The target is a CBS domain-containing protein from Bacillaceae, possibly one domain of a larger chain. Its site is mostly helical, with loops at the edges, and the binder is a nanobody, numbered sequentially along its chain. All structures and changes in binding here are predictions, and none has been measured.

Target sequence: MEIKIRDIMTHNVECCEPTASITELAKKMRDSNVGSIPICENGTLQGIVSDRDIVTRCLAENQMDAKASDIMSADIVSGHPDMSAEEAGQLMAEHQIRRLPILENERIAGIVALGDLSIEKDTDEKAGEALSEISKSA

Starting nanobody: QVQLQESGGGLVQPGGSLRLSCAASGSDLRILINGWYRQVPGKERELVATILRDGDTLFADSARGRFTISRGNAKNTVYLQMNNLKPEDTAVYYCWSFEFADNAGVTWGQGTQVTVSS

A model of the two together, with the target as the first chain:
């Protein structure tokens, strides 16, 4: 029986509203020790803001009054609860992400971090390869 | 709260190299976004290089391929290695850390002058 994302994902997802300030986003990333924050409205995932987005869209452009909705990624990469850990790891490696939001019925149901996949014990080489590839890329 | 101290600036001829250092105290650089701005008098500052908490790096187009940024976590220090320097790289270089929100969301060092001239 392969391991399903629903069994290892974090169900209490820390989201910010689309109106969140860059300050609020940065503080949440620091306090939660994460590199990205899902942007949600009424349980519906609207986008993702990463620390890379803050640097490239706020700091580089000297636009510190931007809101989450102004800088969030339009191309949302998400998984579903019935994905295997291997499938999720592959998807995260392909898109160079360390946290994957999980949607069910178009609503956010959880989030999986790349470390969560490693904790479920290496079940095959592909999961280990995905973690290695993300750690190497800049 | 984090405090930053730059060093390593100076005068260098075109094509030369310099390594800037930014020592941090009061906070662990591993939990922050860190980087370097540069400021030419009378112009807007330019974000030159950034190192994210996970070690990923970002560079301005003017610096890509010539500059590298790294973090010495044991020494709580950020480094900017600048190679193949050009006169247009002449500026005051500021280390920065993105930790605090108010009044810019950024903590700055005092700056170190880099001058590239023949």
């Amino acid at each position: 029986m392969e391991i399903k994302i629903r069994d290892i994902m974090t169900h209490n997802v820390e989201c910010c509203e689309p109106t969140a300030s860059i300050t609020e986003l940065a503080k949440k990333m620091r306090d939660s020790n994460v590199g990205s924050i899902p942007i949600c409205e009424n349980g519906t995932l609207q986008g993702i803001v990463s620390d890379r987005d803050i640097v490239t869209r706020c700091l580089a452009e000297n636009q510190m009054d931007a809101k989450a909705s102004d800088i969030m990624s339009a191309d949302i990469v998400s998984g579903h609860p019935d994905m295997s850990a291997e499938e999720a790891g592959q998807l995260m490696a392909e898109h160079q992400i360390r946290r994957l939001p999980i949607l069910e019925n178009e609503r956010i149901a959880g989030i999986v971090a790349l470390g969560d996949l490693s904790i479920e014990k290496d079940t095959d080489e592909k999961a280990g390869e995905a973690l290695s590839e993300i750690s190497k890329s800049a | 709260q984090v405090q930053l101290q730059e060093s390593g600036g100076g005068l260098v001829q075109p094509g030369g190299s310099l390594r800037l250092s930014c020592a941090a105290s009061g906070s662990d650089l591993r939990i922050l976004i860190n980087g370097w701005y540069r400021q030419v008098p009378g112009k807007e500052r330019e974000l030159v290089a950034t190192i994210l908490r996970d070690g990923d790096t970002l560079f301005a187009d003017s610096a890509r391929g010539r500059f590298t940024i790294s973090r010495g976590n044991a020494k709580n220090t950020v480094y900017l290695q600048m190679n193949n320097l050009k006169p247009e790289d002449t500026a005051v270089y500021y280390c920065w850390s993105f930790e605090f929100a108010d009044n810019a969301g950024v903590t700055w060092g005092q700056g170190t002058q880099v001058t590239v001239s023949s």

At the start, binder I33, T50 and L58 gather around target V55, while binder F98 lies against target A26, I54, L59 and M64. Binder D54 and D56 form salt bridges with target R98 and R52, respectively. Every change is to the binder, and each mutant is built on and compared with the running best, initially this starting design.

Problem. Does L52->F + A101->T strengthen, weaken or preserve binding?

Solution. It strengthens it, by this prediction, and becomes the running best. In CDR2, F52 keeps leucine's contacts with target D51 and R52 and also reaches V55. Position 101 in CDR3 only grazes the target either way. The ring's extra nonpolar contact is a plausible cause, though the changes are not separated.

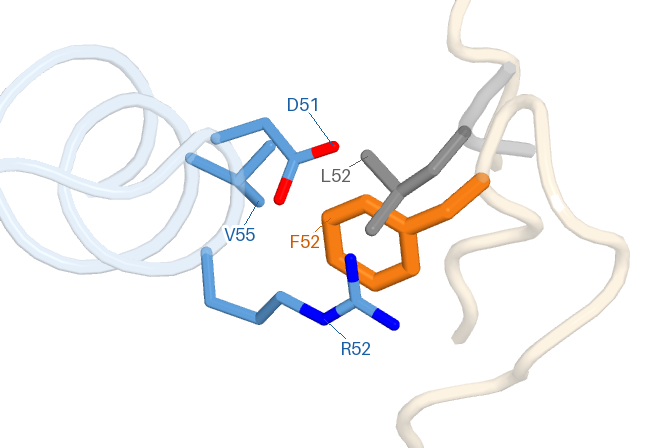
L52->F beside target D51, R52 and V55, with the old side chain gray, the new orange and target residues blue. The close-ups each come from a single predicted structure, whose polar contacts are dashed; only those that persist from model to model count as bonds in the text.

Problem. Would swapping the running best for D54->S + W96->M + D102->Q improve binding?

Solution. No, a large setback is predicted. The mutant cannot be placed reliably, so its contacts are unknown. It gives up two acids, D54 paired with target R52 and R98, and D102 with target K27 and R30, plus a ring covering target V55 and L59. Any of these losses could matter.

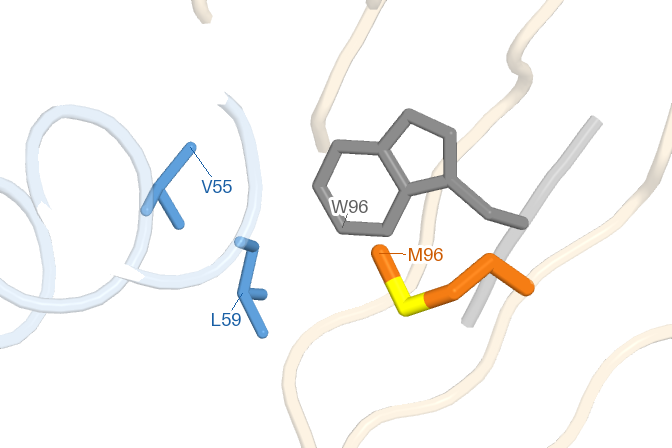
W96->M with target V55 and L59.

Problem. Compared with the running best, does D54->Y + D56->L + F100->I bind better?

Solution. No, predicted binding declines sharply, again without a trustworthy pose. Both CDR2 acids facing target R52 disappear, as does the CDR3 ring against target A26, M29 and R30. Uncharged replacements cannot form salt bridges, which may contribute.

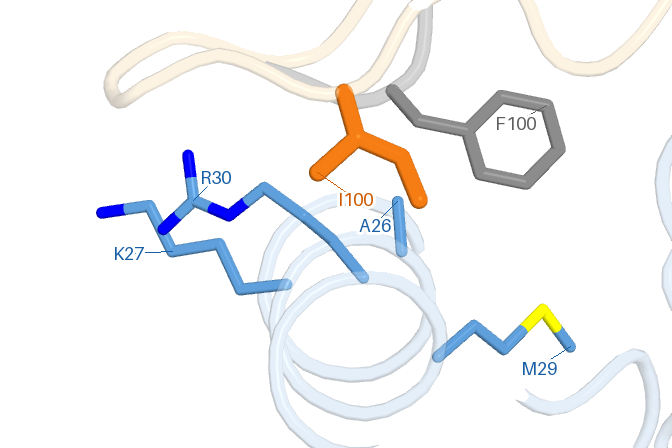
F100->I with target A26, K27, M29 and R30.

Problem. Is L29->F + L58->M an upgrade or a downgrade?

Solution. A predicted upgrade, and the new running best. Position 29 in CDR1 has no lasting target contact before or after. In CDR2, the longer, flexible M58 settles against target T56, which leucine only brushed. Binder I31 also gains contact with target R30, so methionine may not deserve all the credit.

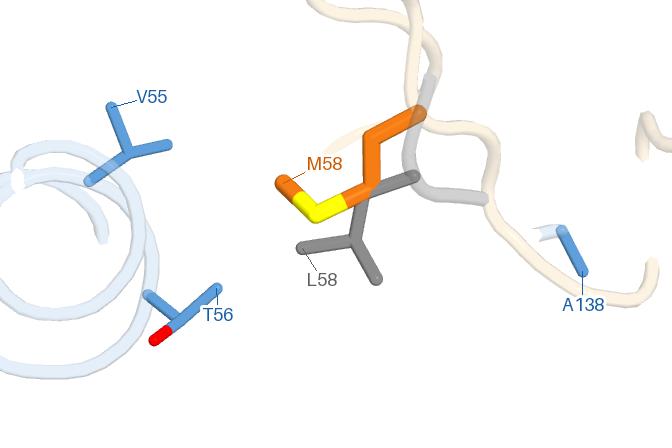
L58->M with target V55, T56 and A138.

Problem. What is the best estimate of how F98->P + F100->L affects binding?

Solution. Weaker, by this estimate. F98 touches target I22, A26, I54 and M64, whereas proline keeps only A26. L100 loses the contacts with target A26 and M29 and the backbone hydrogen bond to R30. The pose shifts, suggesting that these CDR3 rings help seat the binder.

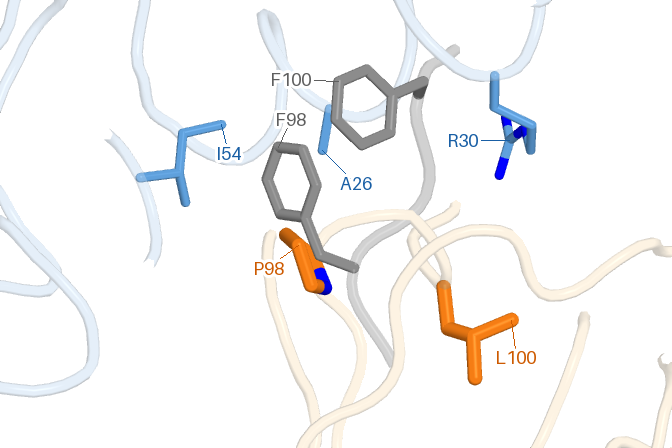
F98->P + F100->L near target A26, R30 and I54, with the old binder laid onto the new pose.

Problem. Would switching to I31->N + L32->S + W96->D be an improvement?

Solution. Yes, a predicted improvement, and all three changes are carried forward. N31 merely skims target R30, where isoleucine rested, and position 32 stays out of contact. D96 gives up tryptophan's hold on target V55 and most of that on L59, while binder M58 picks up V55. With so much contact lost, the interface does not readily explain the gain.

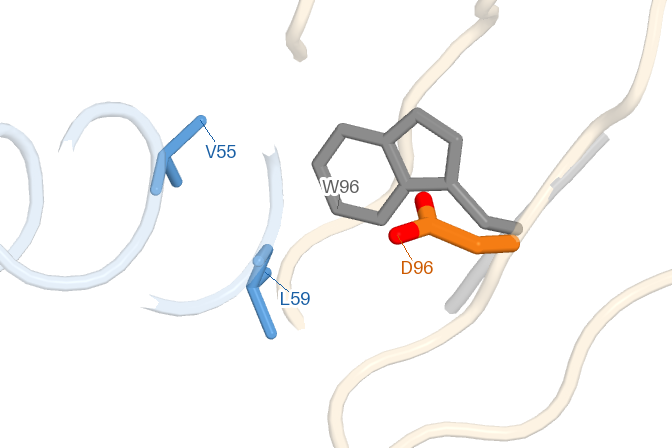
W96->D with target V55 and L59.

Problem. Has binding improved in the F52->Y + F98->L mutant?

Solution. No, it declines in the model. Y52 keeps target R52 and V55 but loses D51. F98 spans target I22, A26, I54, L59 and M64, while leucine reaches only I54. The smaller side chain probably underfills this hydrophobic pocket, although tyrosine may share the blame.

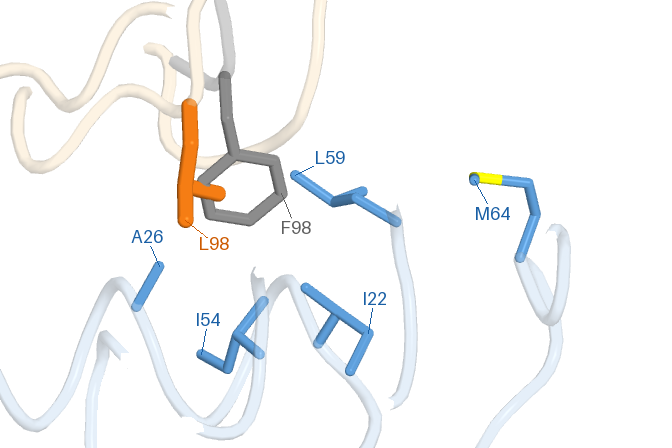
F98->L with target I22, A26, I54, L59 and M64.

Problem. For binding, is F52->D + F98->W an upgrade or a downgrade?

Solution. A steep predicted downgrade, with no dependable pose. Aspartate puts a negative charge where a ring lay against target D51, and tryptophan may fit poorly in the pocket F98 occupied. Both explanations are inferred from the old contacts.

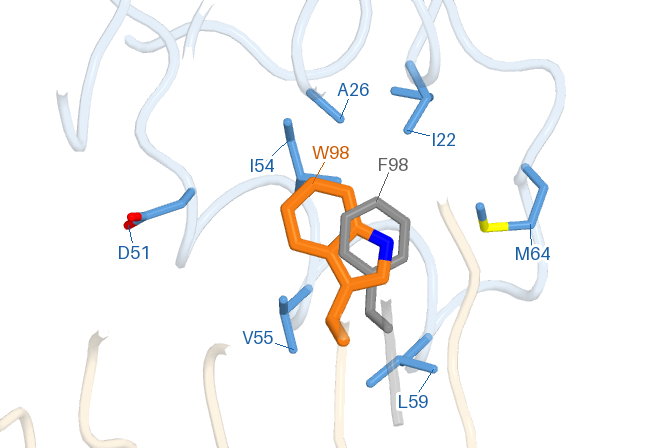
F98->W with target I22, A26, D51, I54, V55, L59 and M64.

Problem. Does D96->Y + A104->I strengthen, weaken or preserve binding?

Solution. It weakens it, by this prediction. Both CDR3 changes add contact: Y96 leans on target L59, and I104 extends from target T23 to A26 and K27. However, binder D102 loses its salt bridge with target R30. The added bulk may disturb the loop more than it helps.

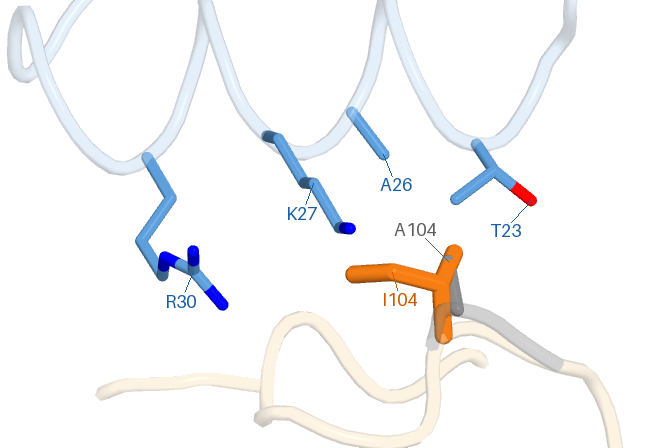
A104->I with target T23, A26, K27 and R30.

Problem. Would replacing the running best with N31->Y + D54->T + A104->D help?

Solution. No, the computed setback is large. Y31 gains contact with target R30, but T54 loses aspartate's slight touch on target R98, and D104 leaves target T23. The salt bridge from binder D102 to target R30 also breaks. A second acid so near D102 may unsettle the loop.

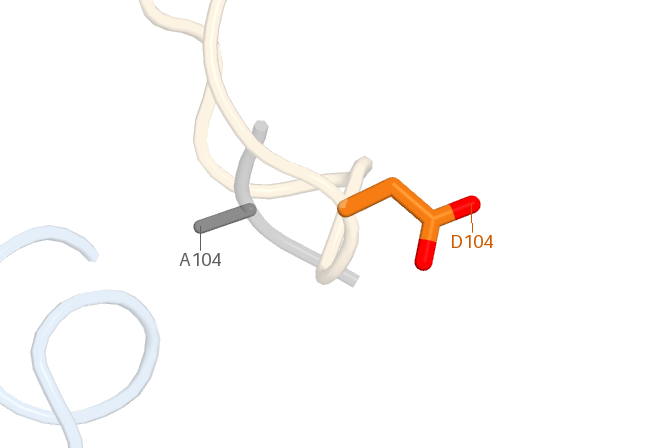
A104->D, with the old binder laid onto the new pose and no target residue close enough to draw.

Problem. Does D96->Q + F100->V + D102->G bind better than the running best?

Solution. No, predicted binding falls. Q96, like aspartate, scarcely reaches target L59. V100 keeps the backbone hydrogen bond to target R30 but loses M29, and glycine cannot replace D102's salt bridge to R30. Reduced packing and lost charge pairing are both plausible costs.

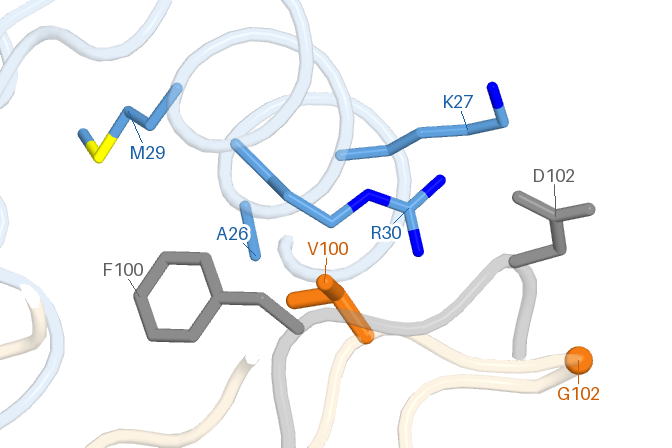
F100->V + D102->G with target A26, K27, M29 and R30.

Problem. Is I33->Y + T57->F + M58->F a step up or down?

Solution. A long step down, as modelled. In CDR1, Y33 trades contact with target V55 for packing and a hydrogen bond with target D51. F57 loses threonine's faint contacts, and F58 keeps target T56 but loses V55. Uncovering that valine may be costly, and binder D56 and D102 each lose a salt bridge too.

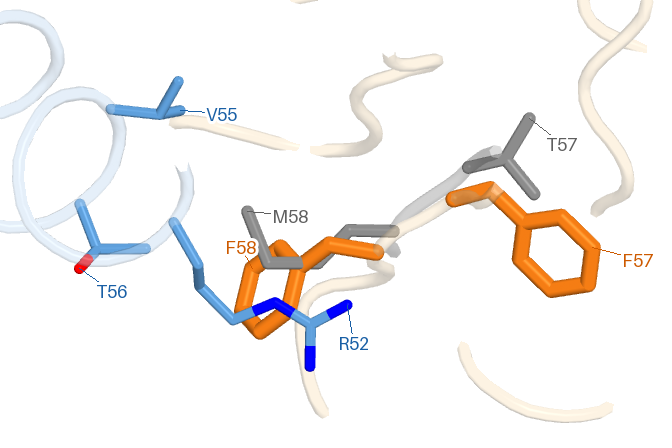
M58->F + T57->F with target R52, V55 and T56.

Problem. What is the estimated effect of I33->R + D54->Q + F100->W?

Solution. Much weaker binding, by this estimate. R33 touches target V55 and now L59, Q54 hydrogen-bonds to target N33, and W100 newly reaches target D51 and I54. These gains disguise possible costs: arginine brings charge to a nonpolar patch, and binder R53 loses its hydrogen bond to the target's V34 backbone.

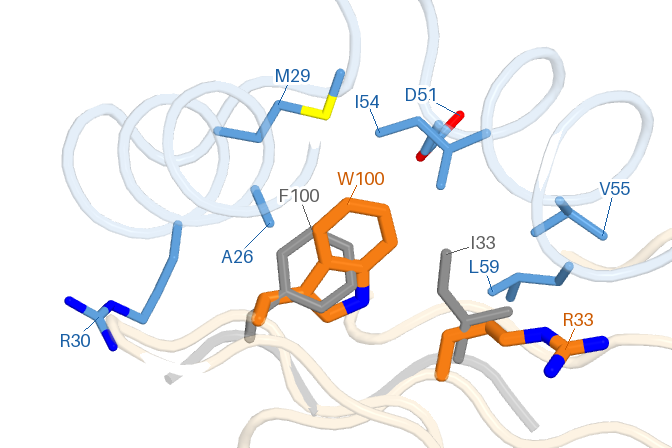
F100->W + I33->R with target A26, M29, R30, D51, I54, V55 and L59.

Problem. Would moving to R53->L + F100->H improve binding?

Solution. No, a major setback is predicted. Leucine's side chain cannot donate R53's hydrogen bond to the target's V34 backbone, and it loses contact. The smaller, more polar H100 keeps target A26 and R30 but misses M29. Binder D102's salt bridge also goes, so several losses may combine.

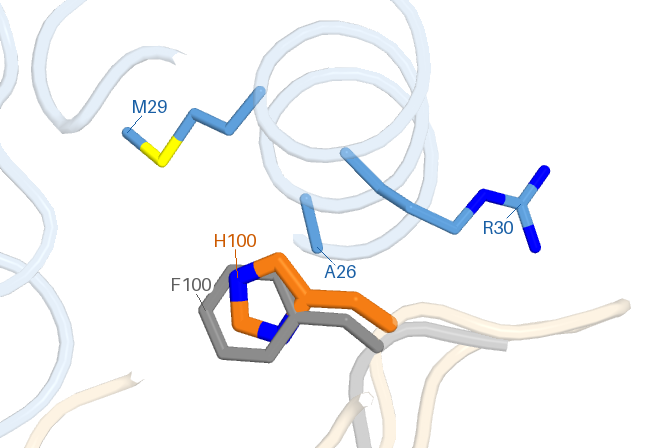
F100->H with target A26, M29 and R30.

Problem. Is binding improved in the F98->H + F100->L + D102->N version?

Solution. No, computed binding drops steeply. H98 retains only target L59 from its pocket, L100 moves away from target A26, M29 and R30 to I54 and L59, and neutral N102 forfeits the salt bridge to target R30. CDR3 appears to lose its hydrophobic and electrostatic anchors together.

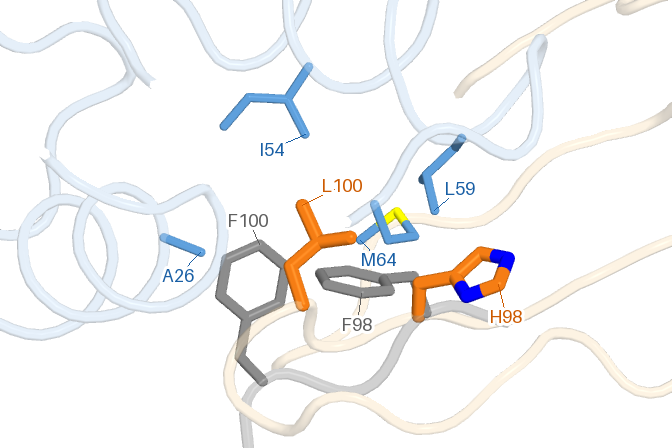
F100->L + F98->H near target A26, I54, L59 and M64, with the old binder laid onto the new pose.

Problem. Is the F52->D + D54->G mutant an upgrade or a downgrade?

Solution. A large predicted downgrade. D52 replaces the ring's packing with a negative charge close to target D51, where repulsion is likely. G54 has no lasting contact, and binder D56 loses its salt bridge with target R52. Both mutants containing D52 fare badly, though neither isolates it.

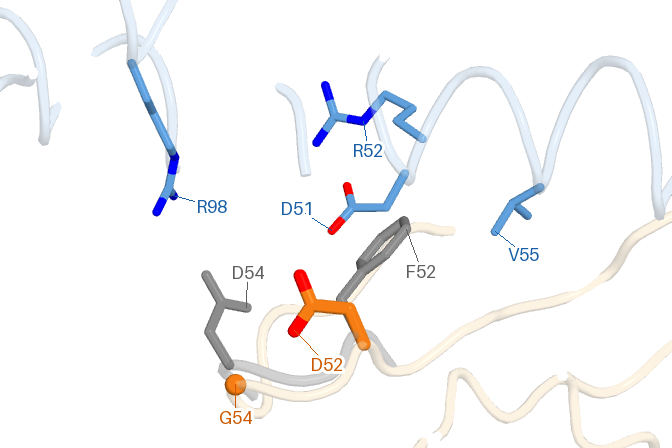
F52->D + D54->G with target D51, R52, V55 and R98.

Problem. Does M58->L + T101->A + D102->L strengthen, weaken or preserve binding?

Solution. It weakens it, by this prediction. L58 loses target V55 and hardly reaches T56, while position 101 remains marginal. L102 rests against target K27 instead of pairing with R30, and that nonpolar contact seems insufficient to offset the losses.

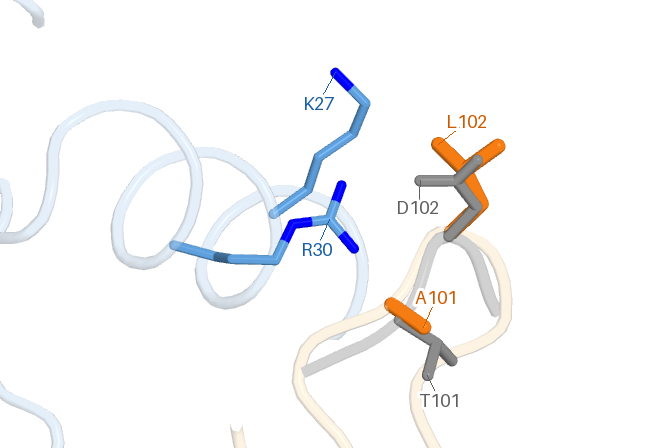
D102->L + T101->A with target K27 and R30.

Problem. Would exchanging the running best for I33->Y + N103->V be an improvement?

Solution. No, the model gives a large setback. Y33 again leaves target V55 for D51, and binder R53 loses its bond to the target's V34 backbone. Position 103 only grazes target T23 either way, making tyrosine the likelier cause.

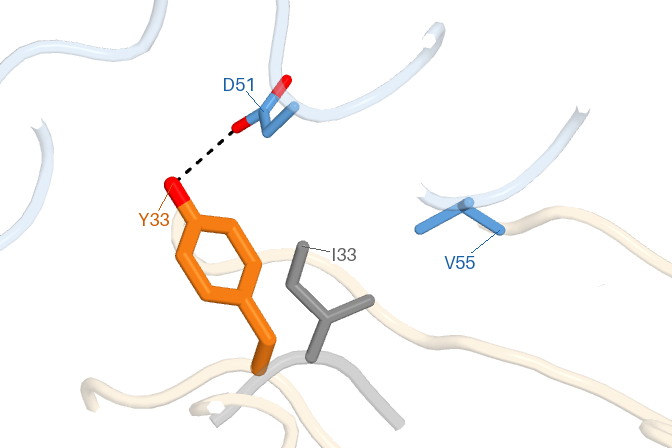
I33->Y with target D51 and V55.

The best design overall carries L29->F + I31->N + L32->S + L52->F + L58->M + W96->D + A101->T. It is predicted to bind far better than the start, with a confidently modelled interface.

Final nanobody: QVQLQESGGGLVQPGGSLRLSCAASGSDFRNSINGWYRQVPGKERELVATIFRDGDTMFADSARGRFTISRGNAKNTVYLQMNNLKPEDTAVYYCDSFEFTDNAGVTWGQGTQVTVSS

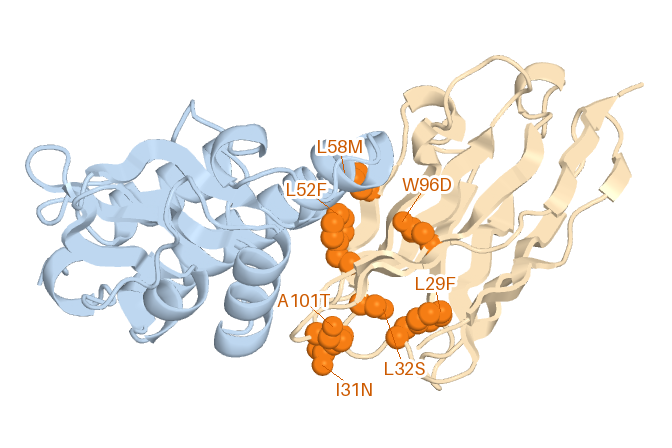
The final complex, with the target pale blue, the binder pale orange and side chains differing from the start as orange spheres.

For this target, the predictions favor a close hydrophobic fit edged by polar contacts, although grouped changes make each single preference an inference. On the binder, they favor phenylalanine at 98 for the pocket of target I22, A26, I54, L59 and M64, and at 100 against target A26, M29 and R30. Target V55 is best covered by binder I33, F52 and M58, supported by L47 and T50.

At the edges, they favor acids at binder 56, facing target R52 and R98, and at 102, facing target R30, with arginine at 53 for the target's V34 backbone. Binder D54 is worth keeping despite its slight contact, since every mutant replacing it fares far worse. The predictions disfavor an acid at binder 52, tyrosine or arginine at 33, bulk or charge at 104, and exchanging either CDR3 phenylalanine. Extra contacts appear to be a poor trade when they disturb these anchors.